Biochemist: The target is a winged helix-turn-helix domain-containing protein from Vibrio.

Target sequence: MNLLEKAKSEQCNIAIADLTYNPMDKTLHSKQGEISLEPRNLALLEILLTNVGNPTSIEEFIESVWESQYISKNVVTNRISLLRNLFREHSEEADPSKIIITYPKRGYYIPESGVQLVAKTSDSNKAPQAVNKKVEKSKQRCAIFPGV

Starting minibinder sequence: SMKVEEKFVEFIKKLLKSKSKNEAFELVDEFQMEVPKSLTKELVEKFLKNLQYLKKKYPNNQIIVTALSNLIDFLKIFYKKKYGKLPDFLQ

Co-folded model of the target and the binder:
């Protein structure tokens, strides 16, 4: 079971540096709120999260995202650059190339050390569970605290 | 076809107004998905010539240059796969 499937199964978010991805509604968030993510950039991000620790080739990105034999490799590299810029703009990490790593001749990946499963931070999801008045720790979906 | 050429003109108008690479790349992707069924040899050659001209016209606009390069590459790959080589004017 890959990280993305595990997060959906456990109803957890995925922390990527200081940003949070919600795989259930396909939204990305910073401390300042939701970050707009175009559908093709979203598809690239989900492939990277599916293959954490393992490089995904440019050819695999083309097949999965564009489904076209006419898409050049530069389209993929330009989109990876856009994802890196998104992290640069919204994350306090100093080097977005450490978030999405180029593996020479193999493609791109997000390292295992760069992601964590985290509890959902939506107040609306927590507020309806007000019946958790006791120290009962059955909330429980993810062991790791929301990012700060 | 008159419809494909109209789509190309509308694409160029929107691209020249683009203010971010994200916006420009989405326009190129939408055009690339719409047109392959309607492309003829003459249309691809016409579009390649126009795109090369526009790329030279806006050499300092990174948004436009990169987006035009993506579409030029797409049309070159399409042409080469369909006709076995690139057009003579690109050699």
């Amino acid at each position: 079971m890959n990280l993305l499937e595990k997060a959906k199964s456990e109803q957890c978010n995925i922390a990527i540096a200081d940003l949070t991805y919600n795989p259930m509604d396909k939204t990305l968030h910073s401390k300042q709120g939701e970050i707009s993510l175009e559908p093709r950039n979203l598809a690239l991000l989900e492939i990277l999260l599916t293959n954490v620790g393992n490089p995904t080739s440019i050819e695999e990105f083309i097949e999965s995202v564009w489904e076209s034999q006419y898409i050049s490799k530069n389209v993929v590299t330009n989109r990876i650059s856009l994802l890196r810029n998104l992290f640069r703009e919204h994350s306090e990490e100093a080097d977005p190339s450490k978030i999405i790593i180029t593996y020479p001749k193999r493609g791109y990946y997000i390292p295992e050390s760069g992601v964590q499963l985290v509890a959902k931070t939506s107040d609306s999801n927590k507020a309806p569970q007000a019946v958790n008045k006791k120290v009962e720790k059955s909330k429980q979906r993810c062991a790791i605290f929301p990012g700060v | 076809s008159m419809k494909v050429e109209e789509k190309f003109v509308e694409f160029i108008k929107k691209l020249l107004k683009s203010k971010s690479k994200n916006e420009a790349f989405e326009l190129v992707d939408e055009f690339q998905m719409e047109v392959p069924k309607s492309l003829t040899k003459e249309l691809v050659e016409k579009f390649l010539k126009n795109l090369q001209y526009l790329k030279k016209k806006y050499p300092n606009n990174q948004i436009i240059v990169t987006a035009l390069s993506n579409l030029i590459d797409f049309l070159k790959i399409f042409y080469k796969k369909k006709y076995g080589k690139l057009p003579d004017f690109l050699q």

Structural biologist: All structures and binding effects here are computed rather than measured, and they may be mistaken.

Biochemist: What happens with Asn22Gly, Phe25Leu, Met33Leu and Ile77Lys in the binder?

Structural biologist: In helix 2, Asn22 touches the target's Glu38 and Leu82 and hydrogen-bonds to Asn41, Phe25 rests against Asn78 and Leu82, and Met33 grazes Arg40. Ile77, in helix 4, meets the target's Tyr70 and Ser72. This variant is expected to be a much weaker binder. It has no reliable placement, and no one substitution can be blamed.

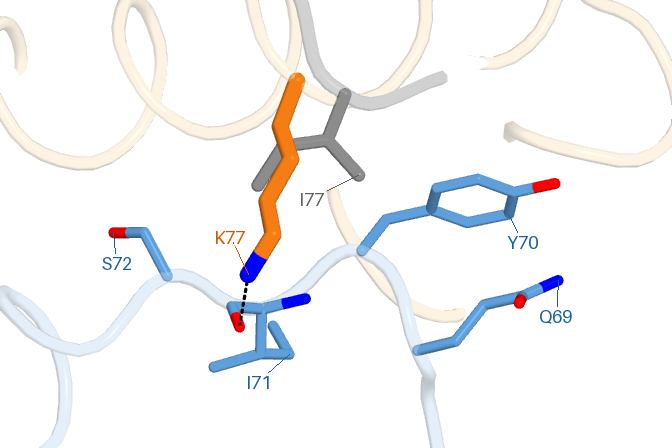
Ile77Lys beside target residues Gln69 to Ser72, with the old side chain gray, the new one orange and the target's residues blue. The close-ups each come from a single predicted structure, whose polar contacts are dashed; the discussion ignores those that don't recur across predictions.

Biochemist: And Ile77Gln alone?

Structural biologist: Replacing the isoleucine that lies against the target's Tyr70 and Ser72 is predicted to be very harmful. The binding arrangement becomes uncertain. A flexible, polar glutamine probably covers the tyrosine ring less well than a branched hydrocarbon does.

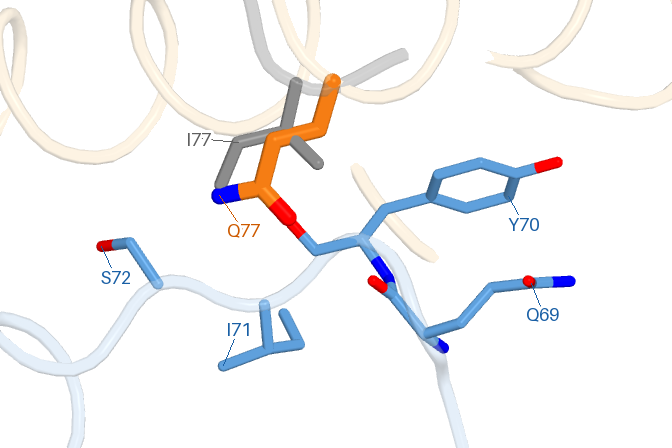
Ile77Gln with the target's Gln69, Tyr70, Ile71 and Ser72.

Biochemist: What about Asn22Lys?

Structural biologist: Asn22 sits by the target's Glu38 and Leu82, hydrogen-bonded to Asn41. The variant ranks far lower, with no dependable binding geometry. Lysine could in principle pair with Glu38, but it may be too long for this spot.

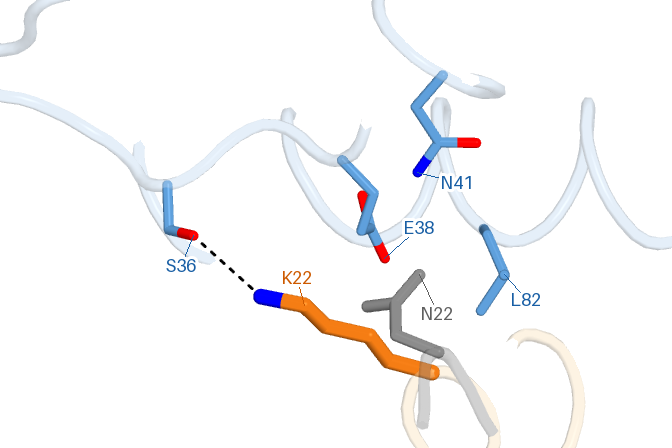
Asn22Lys near the target's Glu38, Asn41 and Leu82.

Biochemist: How do Phe25Ile, Asp73Gln, Phe78Leu and Lys81Ile fare together?

Structural biologist: Phe25 contacts the target's Asn78 and Leu82. Along helix 4, Asp73 touches the target's Ser72, Phe78 meets Tyr70, and Lys81 reaches both Tyr70 and Gln69, hydrogen-bonding to the latter. The set is predicted to diminish binding, and its position on the target is unclear. Losing aromatic surface and a hydrogen bond at once may be the cost.

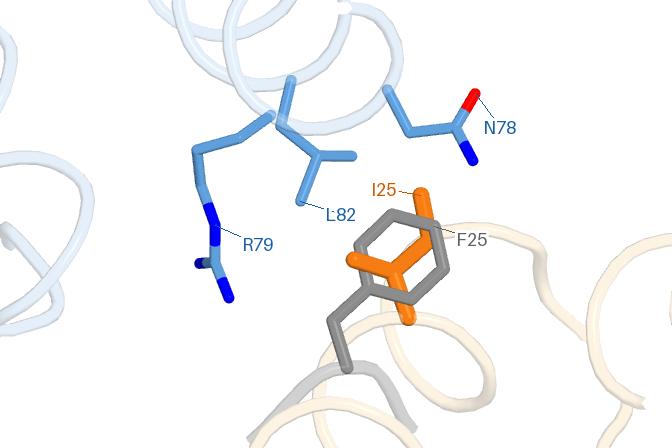
Phe25Ile with the target's Asn78, Arg79 and Leu82.

Biochemist: Take Glu26Tyr, Phe74Gln, Lys81His and Lys82Tyr.

Structural biologist: Glu26 lies by the target's Glu38 and forms a salt bridge with Arg79. Phe74 covers the target's Tyr70 and Ile71, Lys81 engages Gln69 and Tyr70, and Lys82 brushes Tyr70. Together the substitutions are predicted to destabilize the complex severely. No trustworthy arrangement emerges, perhaps because a charge pair and hydrophobic cover both disappear.

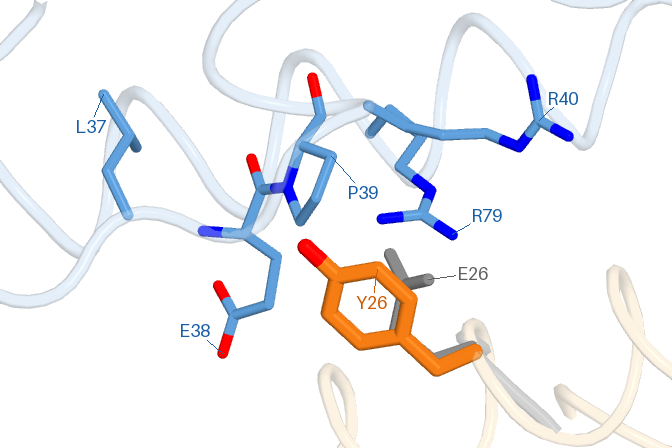
Glu26Tyr, overlaid on the parent's pose, near the target's Glu38, Arg40 and Arg79.

Biochemist: What of Phe25Leu, Glu26Ser, Tyr58His and Phe78Val?

Structural biologist: Phe25 meets the target's Asn78 and Leu82, Glu26 its Glu38 and Arg79, and Phe78 its Tyr70. The binder's Tyr58 is in a loop and makes no lasting contact. This variant ranks lower and cannot be placed with certainty. The interface substitutions all shorten side chains, possibly leaving gaps, but their effects can't be separated.

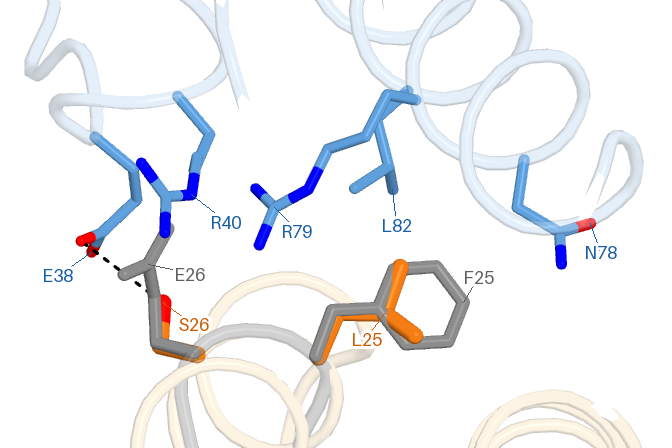
Phe25Leu and Glu26Ser with the target's Glu38, Arg40, Asn78, Arg79 and Leu82.

Biochemist: And Glu26Leu by itself?

Structural biologist: Glu26 neighbors the target's Glu38 and pairs with Arg79. Leucine here is predicted to diminish binding sharply, leaving the docking unresolved. I infer that a hydrocarbon is poorly suited to such charged surroundings.

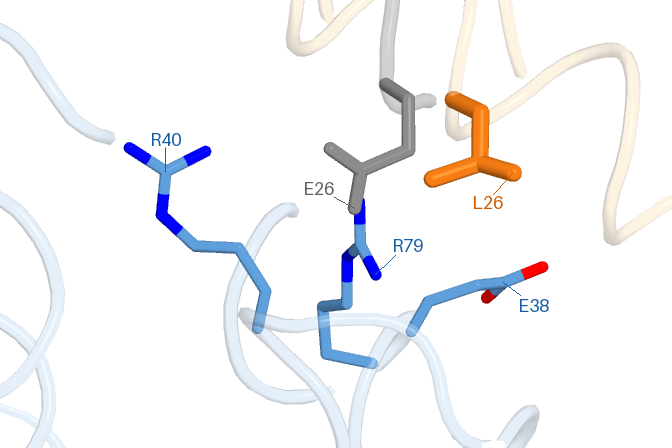
Glu26Leu among the target's Glu38, Arg40 and Arg79.

Biochemist: What do Asp29Glu and Pro36Ala do?

Structural biologist: Both are in helix 2. Asp29 forms salt bridges with the target's Arg40 and Arg79 and hydrogen-bonds to Trp66, while Pro36 has no consistent partner. The pair is predicted to boost binding, and this variant becomes the parent. Glu29 keeps those interactions, and Ala36 still lacks a steady partner. Phe25 gains the target's Arg79, though Glu26 loses its salt bridge and Phe74 leaves Ile71. The longer acid may reach the arginines more comfortably, or alanine may suit the helix better than proline.

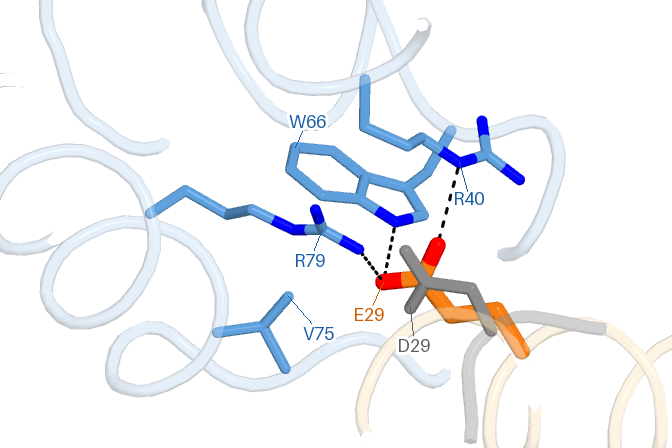
Asp29Glu with the target's Arg40, Trp66, Val75 and Arg79.

Biochemist: How about Phe25Met with Asp73Glu?

Structural biologist: Phe25 now lies against the target's Asn78, Arg79 and Leu82, and Asp73 against Ser72. The variant is expected to be a far weaker binder, with no well-defined placement. Both replacements are more flexible, and either might loosen the fit.

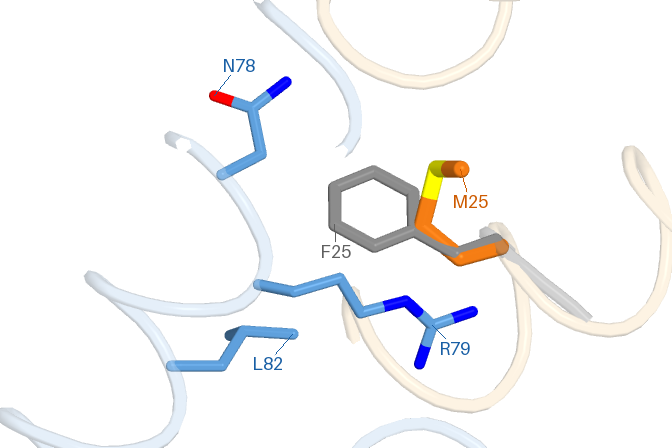
Phe25Met, overlaid on the parent's pose, beside the target's Asn78, Arg79 and Leu82.

Biochemist: What does Asn22Gly do on its own?

Structural biologist: In this parent, Asn22 touches the target's Glu38 and hydrogen-bonds to Asn41. Removing its side chain is predicted to be harmless, with about the same rank, and the parent stays. Glycine only skims Glu38 and Leu82, while the binder's Glu26 regains its salt bridge with Arg79, perhaps compensating. The hydrogen bond seems dispensable here.

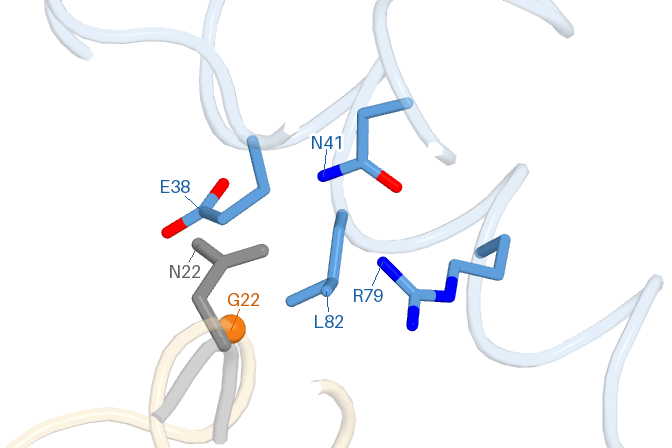
Asn22Gly near the target's Glu38, Asn41, Arg79 and Leu82.

Biochemist: And Phe25Leu alone?

Structural biologist: The ring spans the target's Asn78, Arg79 and Leu82. Exchanging it for leucine is predicted to be very harmful, and no convincing complex results. With the rest of this parent unchanged, the smaller side chain may fill the space inadequately.

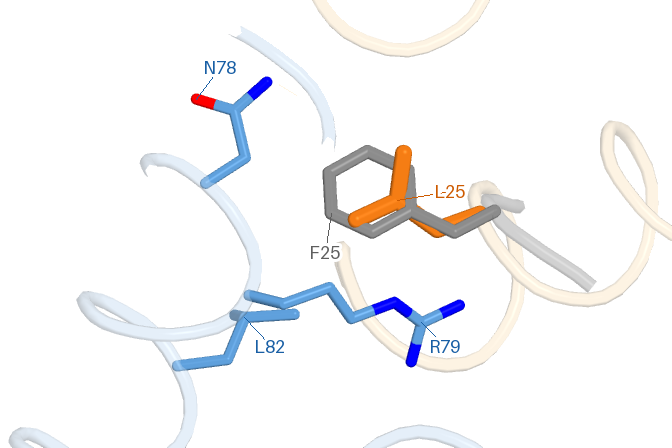
Phe25Leu facing the target's Asn78, Arg79 and Leu82.

Biochemist: What happens with Ile77Tyr?

Structural biologist: Ile77 nestles against the target's Tyr70 and Ser72. This variant ranks much lower. The new tyrosine holds no persistent contact, and the binder's Phe25, Asn70 and Asp73 lose the target's Arg79, Val75 and Ser72, respectively. Meanwhile Glu29 gains Val75, Glu30 pairs with Arg40, and Met33 reaches Ser68. The bulky ring probably doesn't fit, shifting the interface.

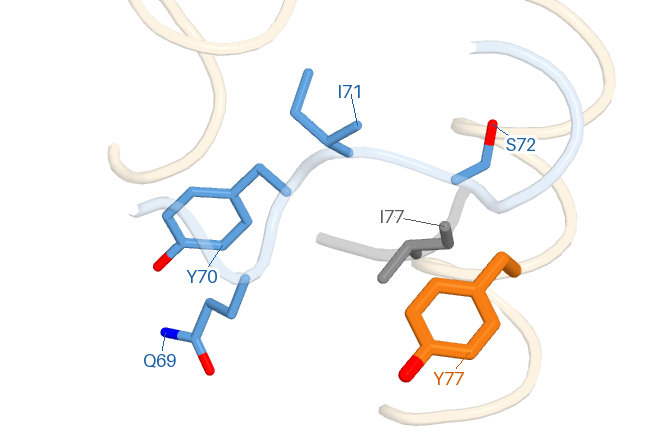
Ile77Tyr alongside the target's Gln69, Tyr70, Ile71 and Ser72.

Biochemist: What about Gln32Met?

Structural biologist: Gln32, in helix 2, only brushes the target's Ile71. The substitution is predicted to stabilize the complex and is carried forward. Methionine's contact is just as light, but the binder's Met33 gains the target's Ser68, Phe74 recovers Ile71, and Glu26 pairs with Arg79, while Phe25 loses Arg79. The benefit may be indirect, with a nonpolar side chain helping its neighbors settle.

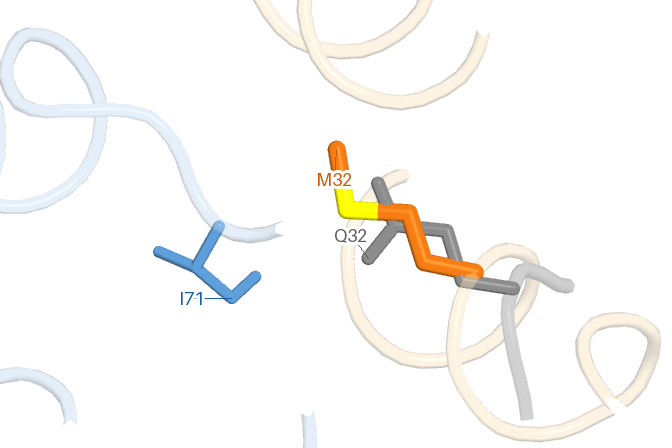
Gln32Met next to the target's Ile71.

Biochemist: And Asp88Glu?

Structural biologist: Asp88 is in a binder loop with no regular target contact. The variant ranks about level with the parent and is not kept. Glutamate finds no partner either, so little change makes sense for a swap that preserves charge outside the interface.

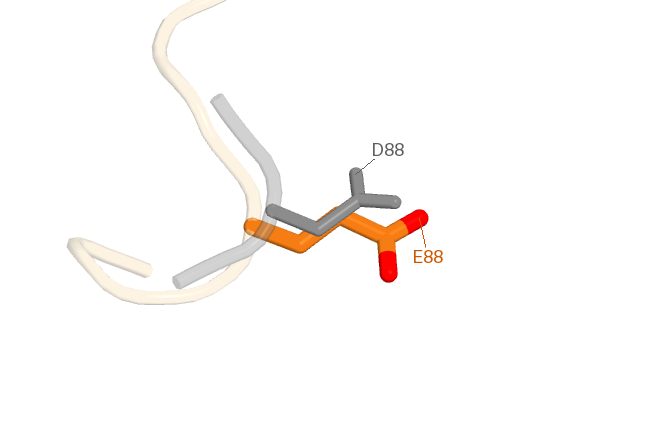
Asp88Glu, with no target residue close enough to be drawn.

Biochemist: How does Ile77Lys do alone?

Structural biologist: Ile77 still contacts the target's Tyr70 and Ser72. Lysine is predicted to destabilize the complex greatly. It keeps Tyr70 and hydrogen-bonds to the backbone of Ile71 but loses Ser72, while the binder's Glu26 gains a salt bridge with Arg40. Those polar bonds apparently can't replace isoleucine's compact, nonpolar fit.

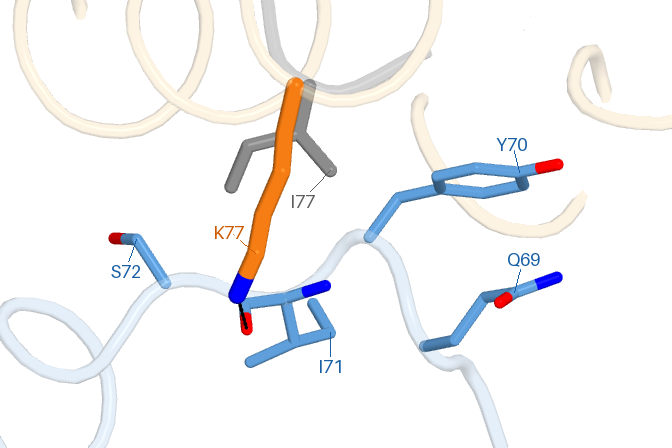
Ile77Lys against the target's Gln69, Tyr70, Ile71 and Ser72.

Biochemist: Consider Phe25Leu, Met33Leu, Asn70Leu and Phe78Val.

Structural biologist: Phe25 touches the target's Asn78 and Leu82, and Met33 its Ser68. In helix 4, Asn70 meets the target's Val75 and hydrogen-bonds to Asn78, while Phe78 meets Tyr70. This variant is expected to be a stronger binder and becomes the parent.

On the target, Leu25 now covers Asn78, Arg79 and Leu82, Leu33 reaches Ile71, Leu70 lies against Asn74 and Val75, and Val78 retains Tyr70. The binder's Lys21 takes over hydrogen bonding to Asn78. Glu26 loses its salt bridge, Phe74 loses Ile71, and Lys81 touches Gln69 without its hydrogen bond. The aliphatic side chains may fit well as a group, but none can be credited individually. Since Phe25Leu alone is predicted to be harmful in an earlier parent, its effect seems to depend on its neighbors.

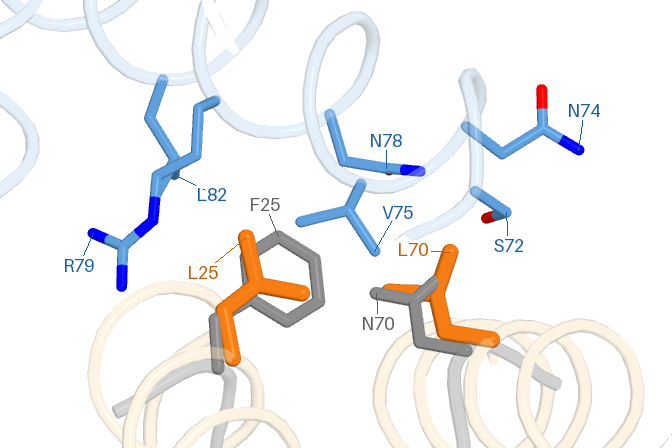
Asn70Leu and Phe25Leu with the target's Asn74, Val75, Asn78, Arg79 and Leu82.

Biochemist: What do Glu26Tyr and Glu29Phe give?

Structural biologist: Glu26 now sits near the like-charged Glu38 of the target. Glu29 bridges the target's Arg40 and Arg79, hydrogen-bonds to Trp66 and touches Val75. The variant ranks far lower, and its docking is ambiguous. Any relief of repulsion is probably outweighed by leaving the arginines without their acidic partner.

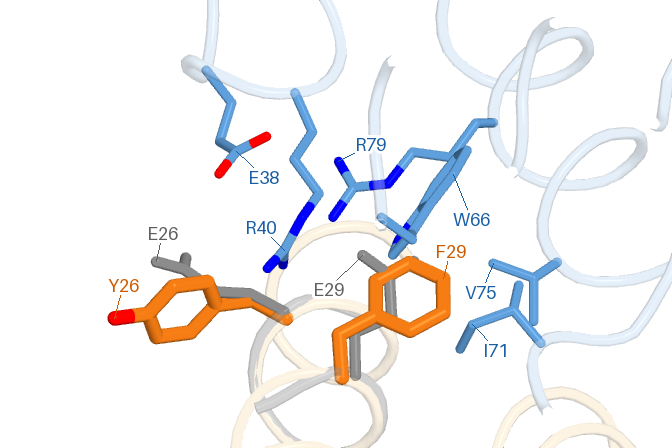
Glu29Phe and Glu26Tyr, overlaid on the parent's pose, near the target's Glu38, Arg40, Trp66 and Arg79.

Biochemist: And Glu29Trp?

Structural biologist: This replaces just the carboxylate that links the target's Arg40, Arg79 and Trp66. It is predicted to diminish binding drastically, with no credible placement. Tryptophan can stack against arginine, but it cannot balance the charge and may be too large here.

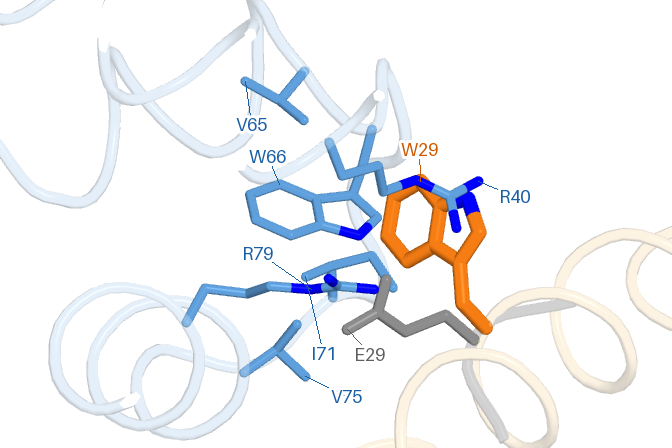
Glu29Trp, overlaid on the parent's pose, among the target's Arg40, Trp66, Val75 and Arg79.

Biochemist: What about Asn22Glu, Leu25Asp, Leu70Tyr and Phe74Asn?

Structural biologist: Asn22 contacts the target's Glu38, Asn41 and Leu82, and Leu25 its Asn78, Arg79 and Leu82. Leu70 meets the target's Asn74 and Val75, and Phe74 its Tyr70. The combination is predicted to be very harmful, and the binder's position is left in doubt. An acid beside Glu38, lost hydrophobic contacts and a bulkier residue at binder position 70 could each contribute.

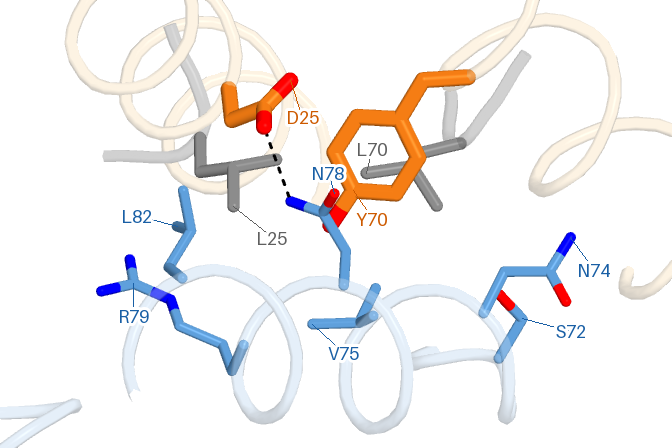
Leu70Tyr and Leu25Asp with the target's Asn74, Val75, Asn78, Arg79 and Leu82.

Biochemist: Which design is best overall?

Structural biologist: The one carrying Phe25Leu, Asp29Glu, Gln32Met, Met33Leu, Pro36Ala, Asn70Leu and Phe78Val. It ranks far higher than the starting design, and its interface is predicted with confidence.

Final sequence: SMKVEEKFVEFIKKLLKSKSKNEALELVEEFMLEVAKSLTKELVEKFLKNLQYLKKKYPNNQIIVTALSLLIDFLKIVYKKKYGKLPDFLQ

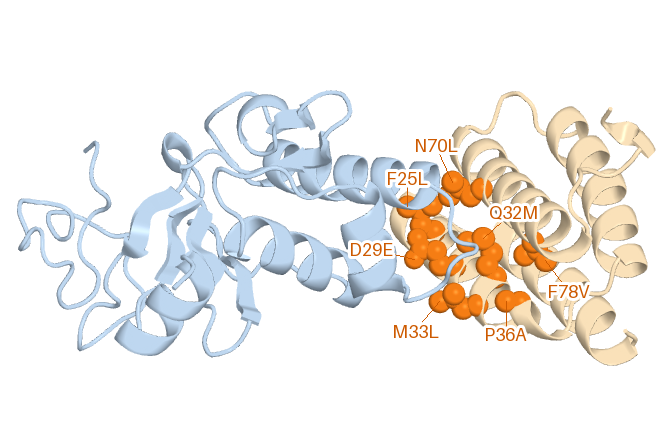
The whole final complex, with the target pale blue, the binder pale orange and the side chains that differ from the start as orange spheres.

Biochemist: So what does this target want from a binder?

Structural biologist: The predictions favor an acid at binder position 29, glutamate in the best design, paired with the target's Arg40 and Arg79 and hydrogen-bonded to Trp66. They also favor nonpolar cover for the target's loop around Tyr70. The binder's Ile77 has the clearest support there, joined by Phe74, Val78 and Ala36, with Leu33 against Ile71 and methionine nearby at position 32.

Along the target's helix from Asn74 to Leu82, the favored arrangement has leucines at binder positions 25 and 70, with Lys21 hydrogen-bonded to Asn78. Those leucines are supported only together with Leu33 and Val78. Asparagine or glycine appears acceptable at binder position 22, and glutamate remains at 26 even though its salt bridge comes and goes.

On the binder, the predictions argue against aromatic rings at 29, against glutamine, lysine or tyrosine at 77, against lysine at 22 or leucine at 26, and against shrinking Phe25 without accompanying changes.